The target was S-phase kinase-associated protein 1 from Ditylenchus destructor.

Target sequence: MDSNGNTQKIIPCRTGDDVLFDVPFDIISQAGTFHQMYRDLQLDAEDADSFEFPMPAINGDIFKEVIRFCEQRRGSPEPVIEREPPAMTVKWFVFNEFEQQFLKSKSMNELSEIWVAARYLDVKSLDLFISQEIAARLVEVLGDDQKVRDLLGEPDDLTEEEKDKIRKENIWLKYC

Starting minibinder: MKKKSKEFVLLRIEALSFYVSPEVSEILKSAMNIIQSTPPEEQRKKIFLLIEIISKLANKILKKFFKKKRR

All structures, and all verdicts on whether a mutation helped, hurt or preserved binding, were computed rather than measured.

The first design carried V20E and L57Q. Binder V20, in a loop, had only grazed target T89, as helix 3 residue L57 had target C176. The model rated this design less likely to bind than the start. E20 brushed target R83 and T89, Q57 had no lasting contact, and binder I53 lost target W172. These small differences did not clearly explain the drop.

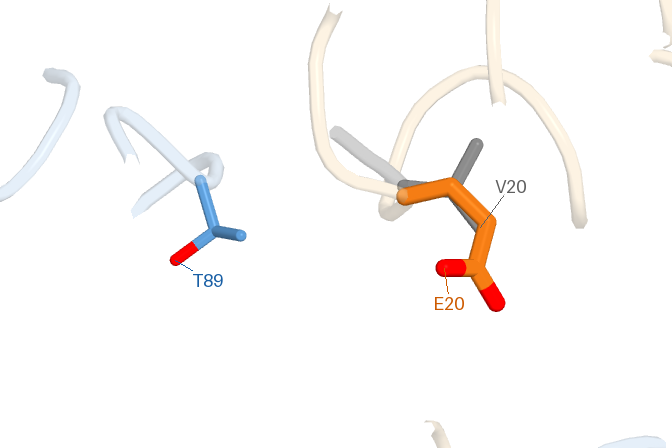
V20E beside target T89, with the old side chain in gray, the new one in orange and the target in blue. Each close-up shows one of several predicted models, with close polar atoms joined by dashes; some don't hold up in repeat predictions, and the text doesn't count them.

Next came S5D, L11Y, Y19R and V20F. On binder helix 1, S5 had no regular partner and L11 lay against target W115. Y19 nestled among target V90, W92, S131, Q132 and A135, hydrogen bonding to S131 and the L128 backbone. Binding was predicted to be less likely. Y11 added target V116 and the F20 backbone bonded to target R83, but R19 lost V90, S131 and the tyrosine's hydrogen bonds. Arginine may have been a poor substitute for a ring in this partly nonpolar site.

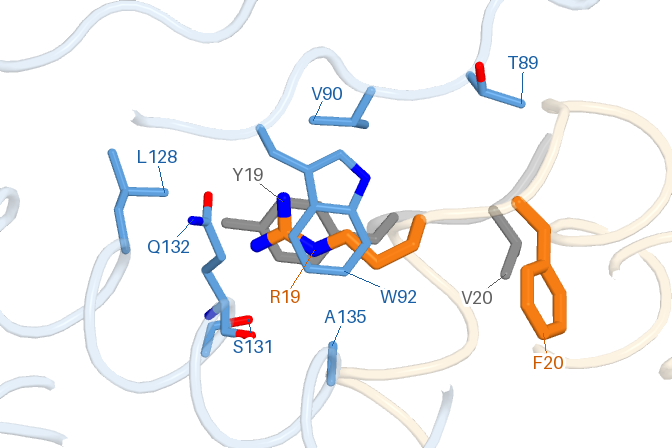
Y19R and V20F with target T89, V90, W92, S131 and A135.

L16M, I51D, E52I and F65W were tried together. Binder L16 had skimmed target A135, L138 and V139; I51 had rested on target R149 and L152; E52 had paired with target R167 near D145; and F65 had met target W92 and V139. By the model, this design was far less likely to bind. M16 gained packing, but D51 lost L152 and sat near the like-charged target E154, I52 could not form the salt bridge, and W65 shifted to target A87. Putting an acid at a hydrophobic contact was one plausible cause.

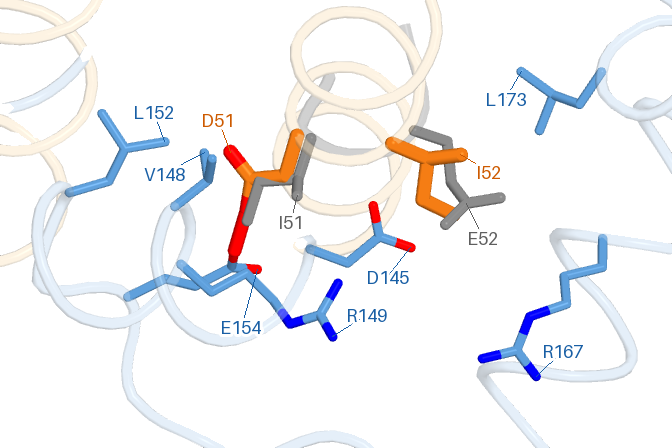
I51D and E52I with target D145, R149, L152, E154 and R167.

Another design combined L16F, F18M, Y19L and F65L. Binder F18 had touched target I81, V90 and L128, while Y19 and F65 shared target W92 and L16 made only glancing contact. It came out less likely to bind in the model. F16 reached target L138, V139 and L142, but M18 lost the ring's partners, L19 lost S131 and the tyrosine's hydrogen bonds, and L65 merely brushed target T89. Removing those rings probably cost more than F16 returned.

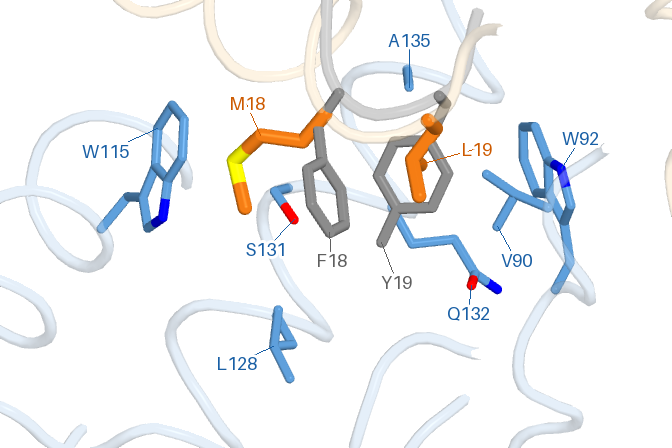
Y19L and F18M with target V90, W92, L128 and S131.

R12F, Y19L, K45D and L49P followed. Binder R12 had hydrogen bonded to target N109, S112 and the backbones of M108, L151 and L152. Y19 occupied its site by target W92, K45 paired with target E169, and L49 touched target I166, N170 and L173. The model found binding far less likely. It could not place the binder reliably, so no new contacts could be read. Losing the arginine network, reversing a paired charge and putting proline in a helix were all reasonable suspects.

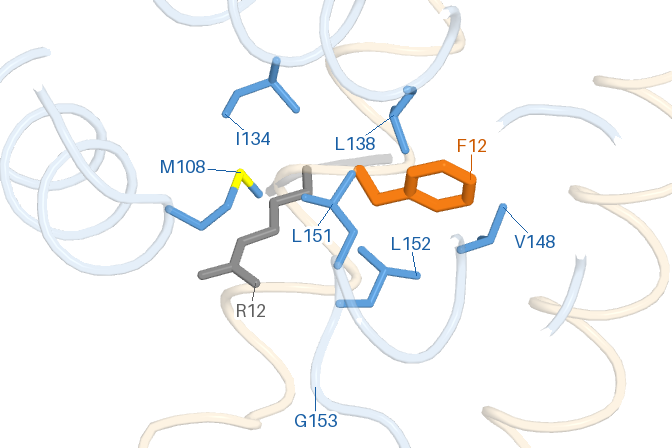
R12F with target M108, I134, L151 and L152.

The next mutations were M1Q, R12K, E14N and I27H. Alongside the R12 network, binder E14 had formed a salt bridge with target R119, I27 had grazed target C176, and M1 had no lasting contact. Predicted binding became less likely. K12 kept its packing against target M108, I134 and L152 but bonded only to the L151 backbone, and N14 lost R119. Binder F18 also left target I81 and V90. The thinner polar network probably contributed.

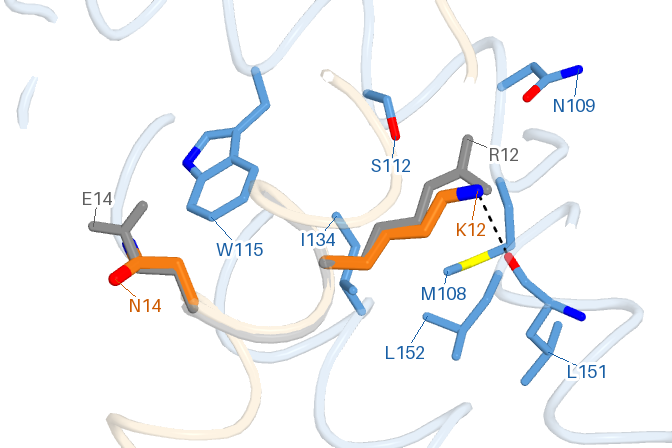
R12K and E14N with target M108, N109, S112, L151 and L152.

R12K was then paired with I51N, changing two binder residues that had both leaned on target L152. This design was judged less likely to bind. K12 bonded to the target L151 and L152 backbones but not to M108, N109 or S112, and N51 traded target R149 and L152 for E154. Lysine cannot spread hydrogen bonds as widely as arginine, though the lost isoleucine could also have accounted for the result.

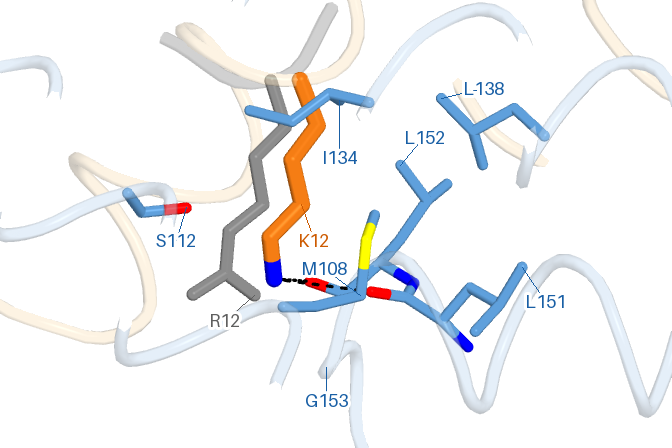
R12K with target M108, S112, L151 and L152.

In the design with I13Q, S55H and L57F, the old binder residues had respectively touched target L152, hydrogen bonded to target D145 and skimmed target C176. The prediction made it far less likely to bind. No trustworthy pose emerged, so contacts could not explain the result. Crowding from the larger helix 3 side chains was one possibility.

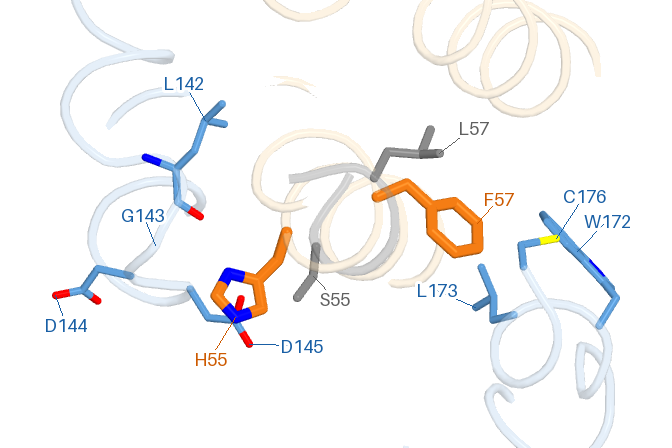
S55H and L57F with target L142, D145, L173 and C176.

M1I and K69A altered the ends of the binder, where neither residue had held on to the target. The modelled chance of binding stayed about the same, and the start remained the incumbent. I1 had no regular partner and A69 only brushed target W92, consistent with both positions being peripheral.

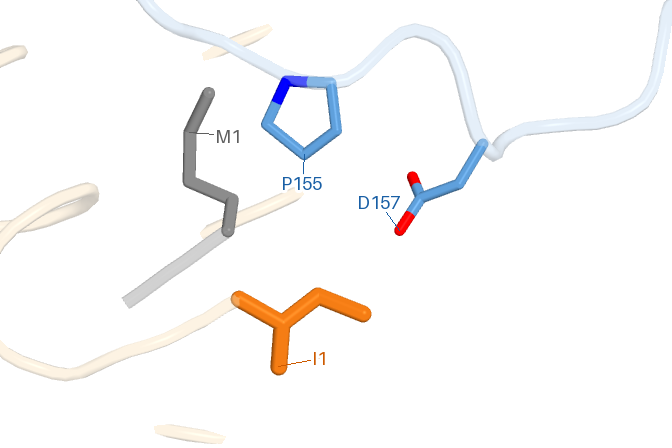
M1I near target P155 and D157, with the old binder laid onto the new pose.

F8L and Y19F both fell on binder helix 1. F8 had rested on target S112 and E113, while Y19 had combined ring packing with hydrogen bonds to target S131 and L128. The model rated the pair more likely to bind, and this became the incumbent. L8 only grazed S112, and F19 kept the tyrosine's packing partners without those bonds. The ring therefore seemed to matter more than the hydroxyl, although neither mutation could be credited alone and the contacts did not explain the gain.

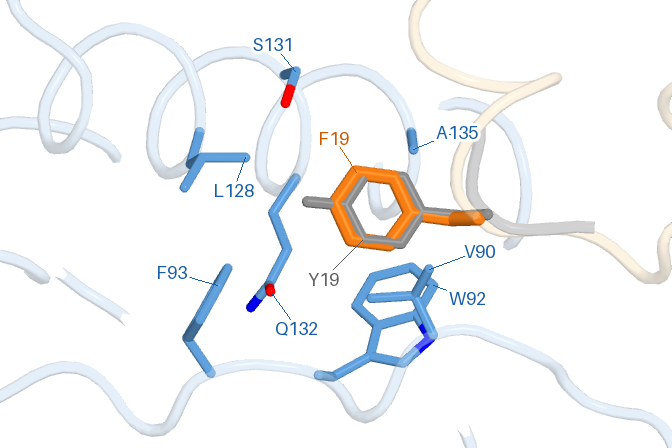
Y19F with target V90, W92, S131, Q132 and A135.

Onto that background went V9I, E42K, F48Y and E52D. Binder V9 had touched target L152, F48 had sat among target L158, K163, I166 and R167, E52 had paired with R167, and E42 had no lasting contact. Binding was computed to be more likely, so all four were carried forward. I9 extended to target G153 and E154, and Y48 hydrogen bonded to R167 and, through its backbone, to target R149. Binder R44 gained a salt bridge with E154. These additions may have outweighed the bridge lost by D52.

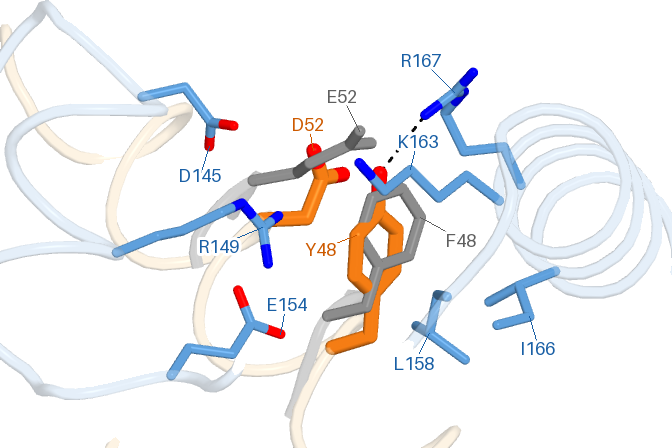
F48Y and E52D with target D145, R149, L158, I166 and R167.

A15F came with K67R. The small binder A15 had fitted against target W115, S131 and I134, whereas K67 had no regular partner. Against the incumbent, the model made this design far less likely to bind. R67 stayed unengaged and F15 touched the same neighbors as alanine, but binder E14 lost target R119 and I9 lost target G153. The ring probably needed more room than the site offered and disturbed helix 1.

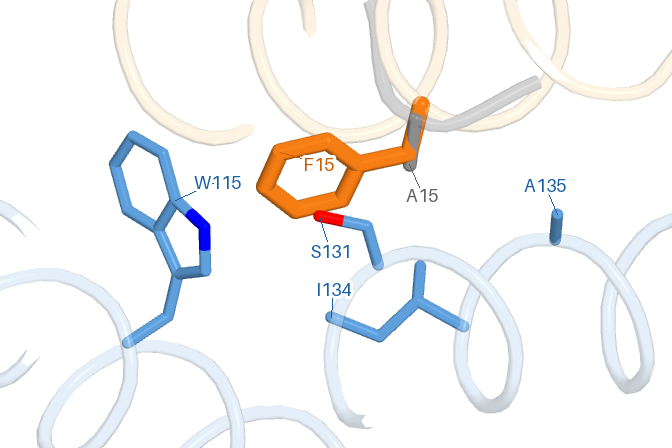
A15F with target W115, S131, I134 and A135.

The following design held L11R, Q36K, L49V and F65V. In the incumbent, L11 had touched target W115 and L49 target I166 and N170, while Q36 and F65 had no persistent contacts. It was about as likely to bind, by the model, and was not kept. R11 still lay on W115, presumably using its aliphatic stem, and V49 touched target N170 and L173. Both sites appeared to accept other side chains.

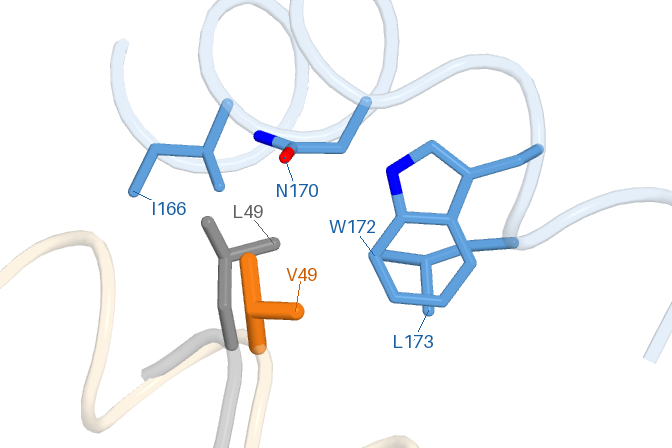
L49V with target I166, N170, W172 and L173.

L8F, L11M, K56E and F65V were tested next. Binder L8 had skimmed target S112 and L152, L11 had rested on target W115, and K56 and F65 had no lasting partners. The predicted likelihood of binding hardly moved, leaving the incumbent in place. F8 regained target S112 and E113, M11 added target V116, and V65 met target W92. The extra contacts brought no net benefit, and the result suggested that leucine was not essential at position 8.

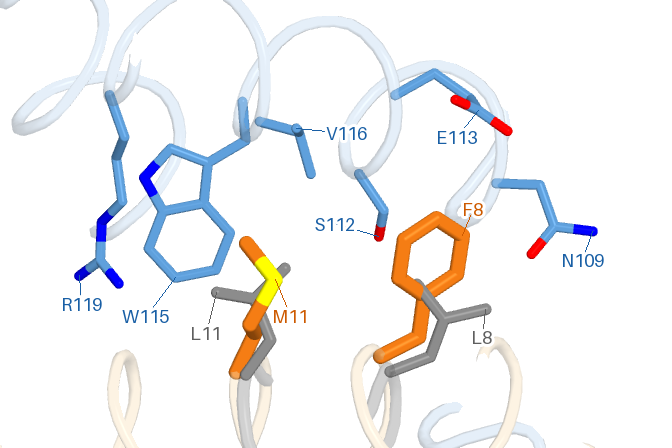
L11M and L8F with target S112, E113, W115 and V116.

L11K and V20I replaced the binder leucine on target W115 and the valine that had brushed target R83 and T89. The model saw little change in the chance of binding, so neither was retained. K11 kept W115 despite lying near the positive target R119, and I20 grazed T89. A long aliphatic segment again seemed sufficient at position 11.

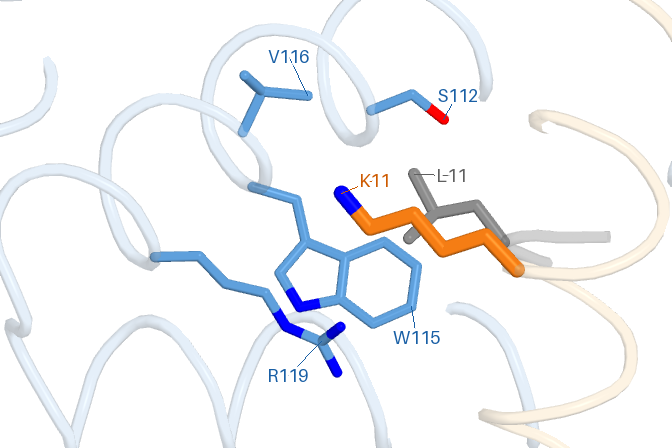
L11K with target S112, W115, V116 and R119.

Then came I53T, K64D and K67N. Of these binder residues, only K64 had touched the target in the incumbent, and just lightly, at A87. This design was more likely to bind, by the model, and took over as incumbent. D64 settled against A87, N67 brushed target P86, and T53 had no lasting contact. Elsewhere, the binder backbone gained hydrogen bonds from F19 to the target V90 backbone and from V20 to target R83. Better seating against this target loop may have helped, but no single mutation was isolated.

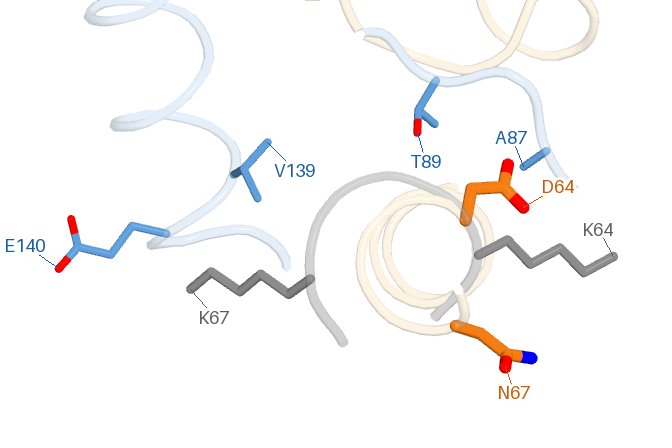
K64D and K67N with target A87, T89, V139 and E140.

F19Y, L49E, S55I and R70E were made on that design. Binder F19 had filled the site by target V90 and W92, L49 had touched target I166, S55 had bonded to target D145, and R70 had no regular partner. Binding was predicted to be about equally likely, and the incumbent stood. Y19 recovered hydrogen bonds but left W92, E49 added target N170 and W172, and I55 exchanged its hydrogen bond for wider packing with target V148 and R149. Gains and losses may have cancelled.

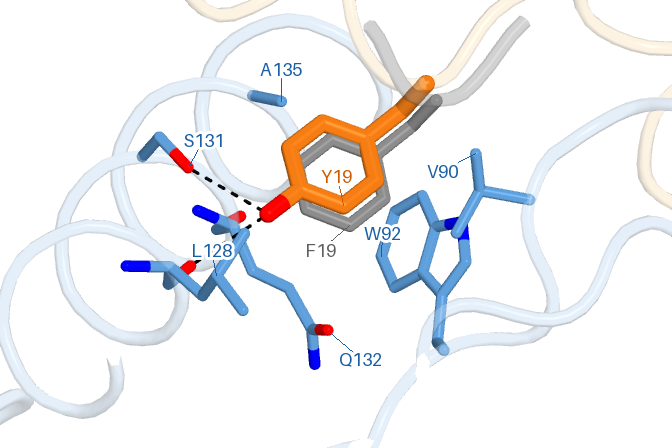
F19Y with target V90, W92, L128, S131 and Q132.

The best design overall carried F8L, V9I, Y19F, E42K, F48Y, E52D, I53T, K64D and K67N. The model placed it confidently and rated it far more likely to bind than the start.

Final sequence: MKKKSKELILLRIEALSFFVSPEVSEILKSAMNIIQSTPPEKQRKKIYLLIDTISKLANKILKDFFNKKRR

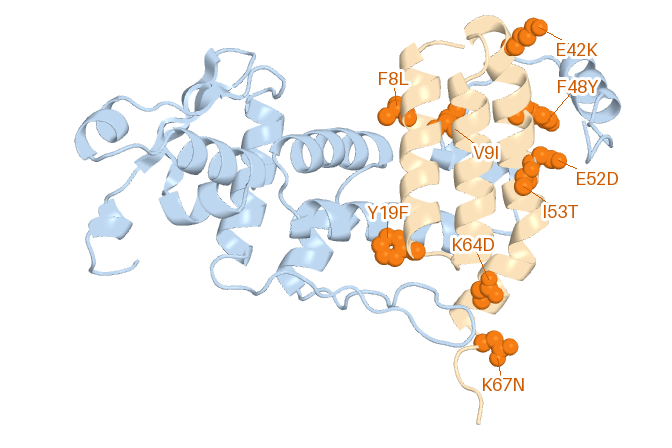
The whole final complex, with the target in pale blue, the binder in pale orange and side chains that differ from the start as orange spheres.

For this target, the predictions favored an interface carried by binder helices 1 and 3, though mutations always came in groups and individual preferences remained inferences. On helix 1, they favored arginine at 12 to bond with the target backbone around M108 and L151, an acid at 14 facing target R119, and a small residue at 15. Aromatic rings suited 18 and 19, beside target V90, with the hydroxyl at 19 optional. Aliphatic residues at 9 and 13 covered target L152, while 8 and 11 tolerated variety.

On helix 3, the favored design used basic residues at 44 and 45 against target E154, D157 and E169, tyrosine at 48 between target R149 and R167, and isoleucine at 51 beside target L152. Nonpolar residues at 58, 61 and 62 covered target L142, and aspartate at 64 met the target loop at A87. The predictions argued against replacing binder R12, adding bulk at 15, removing the rings at 18 and 19, or putting a polar or acidic side chain at 51.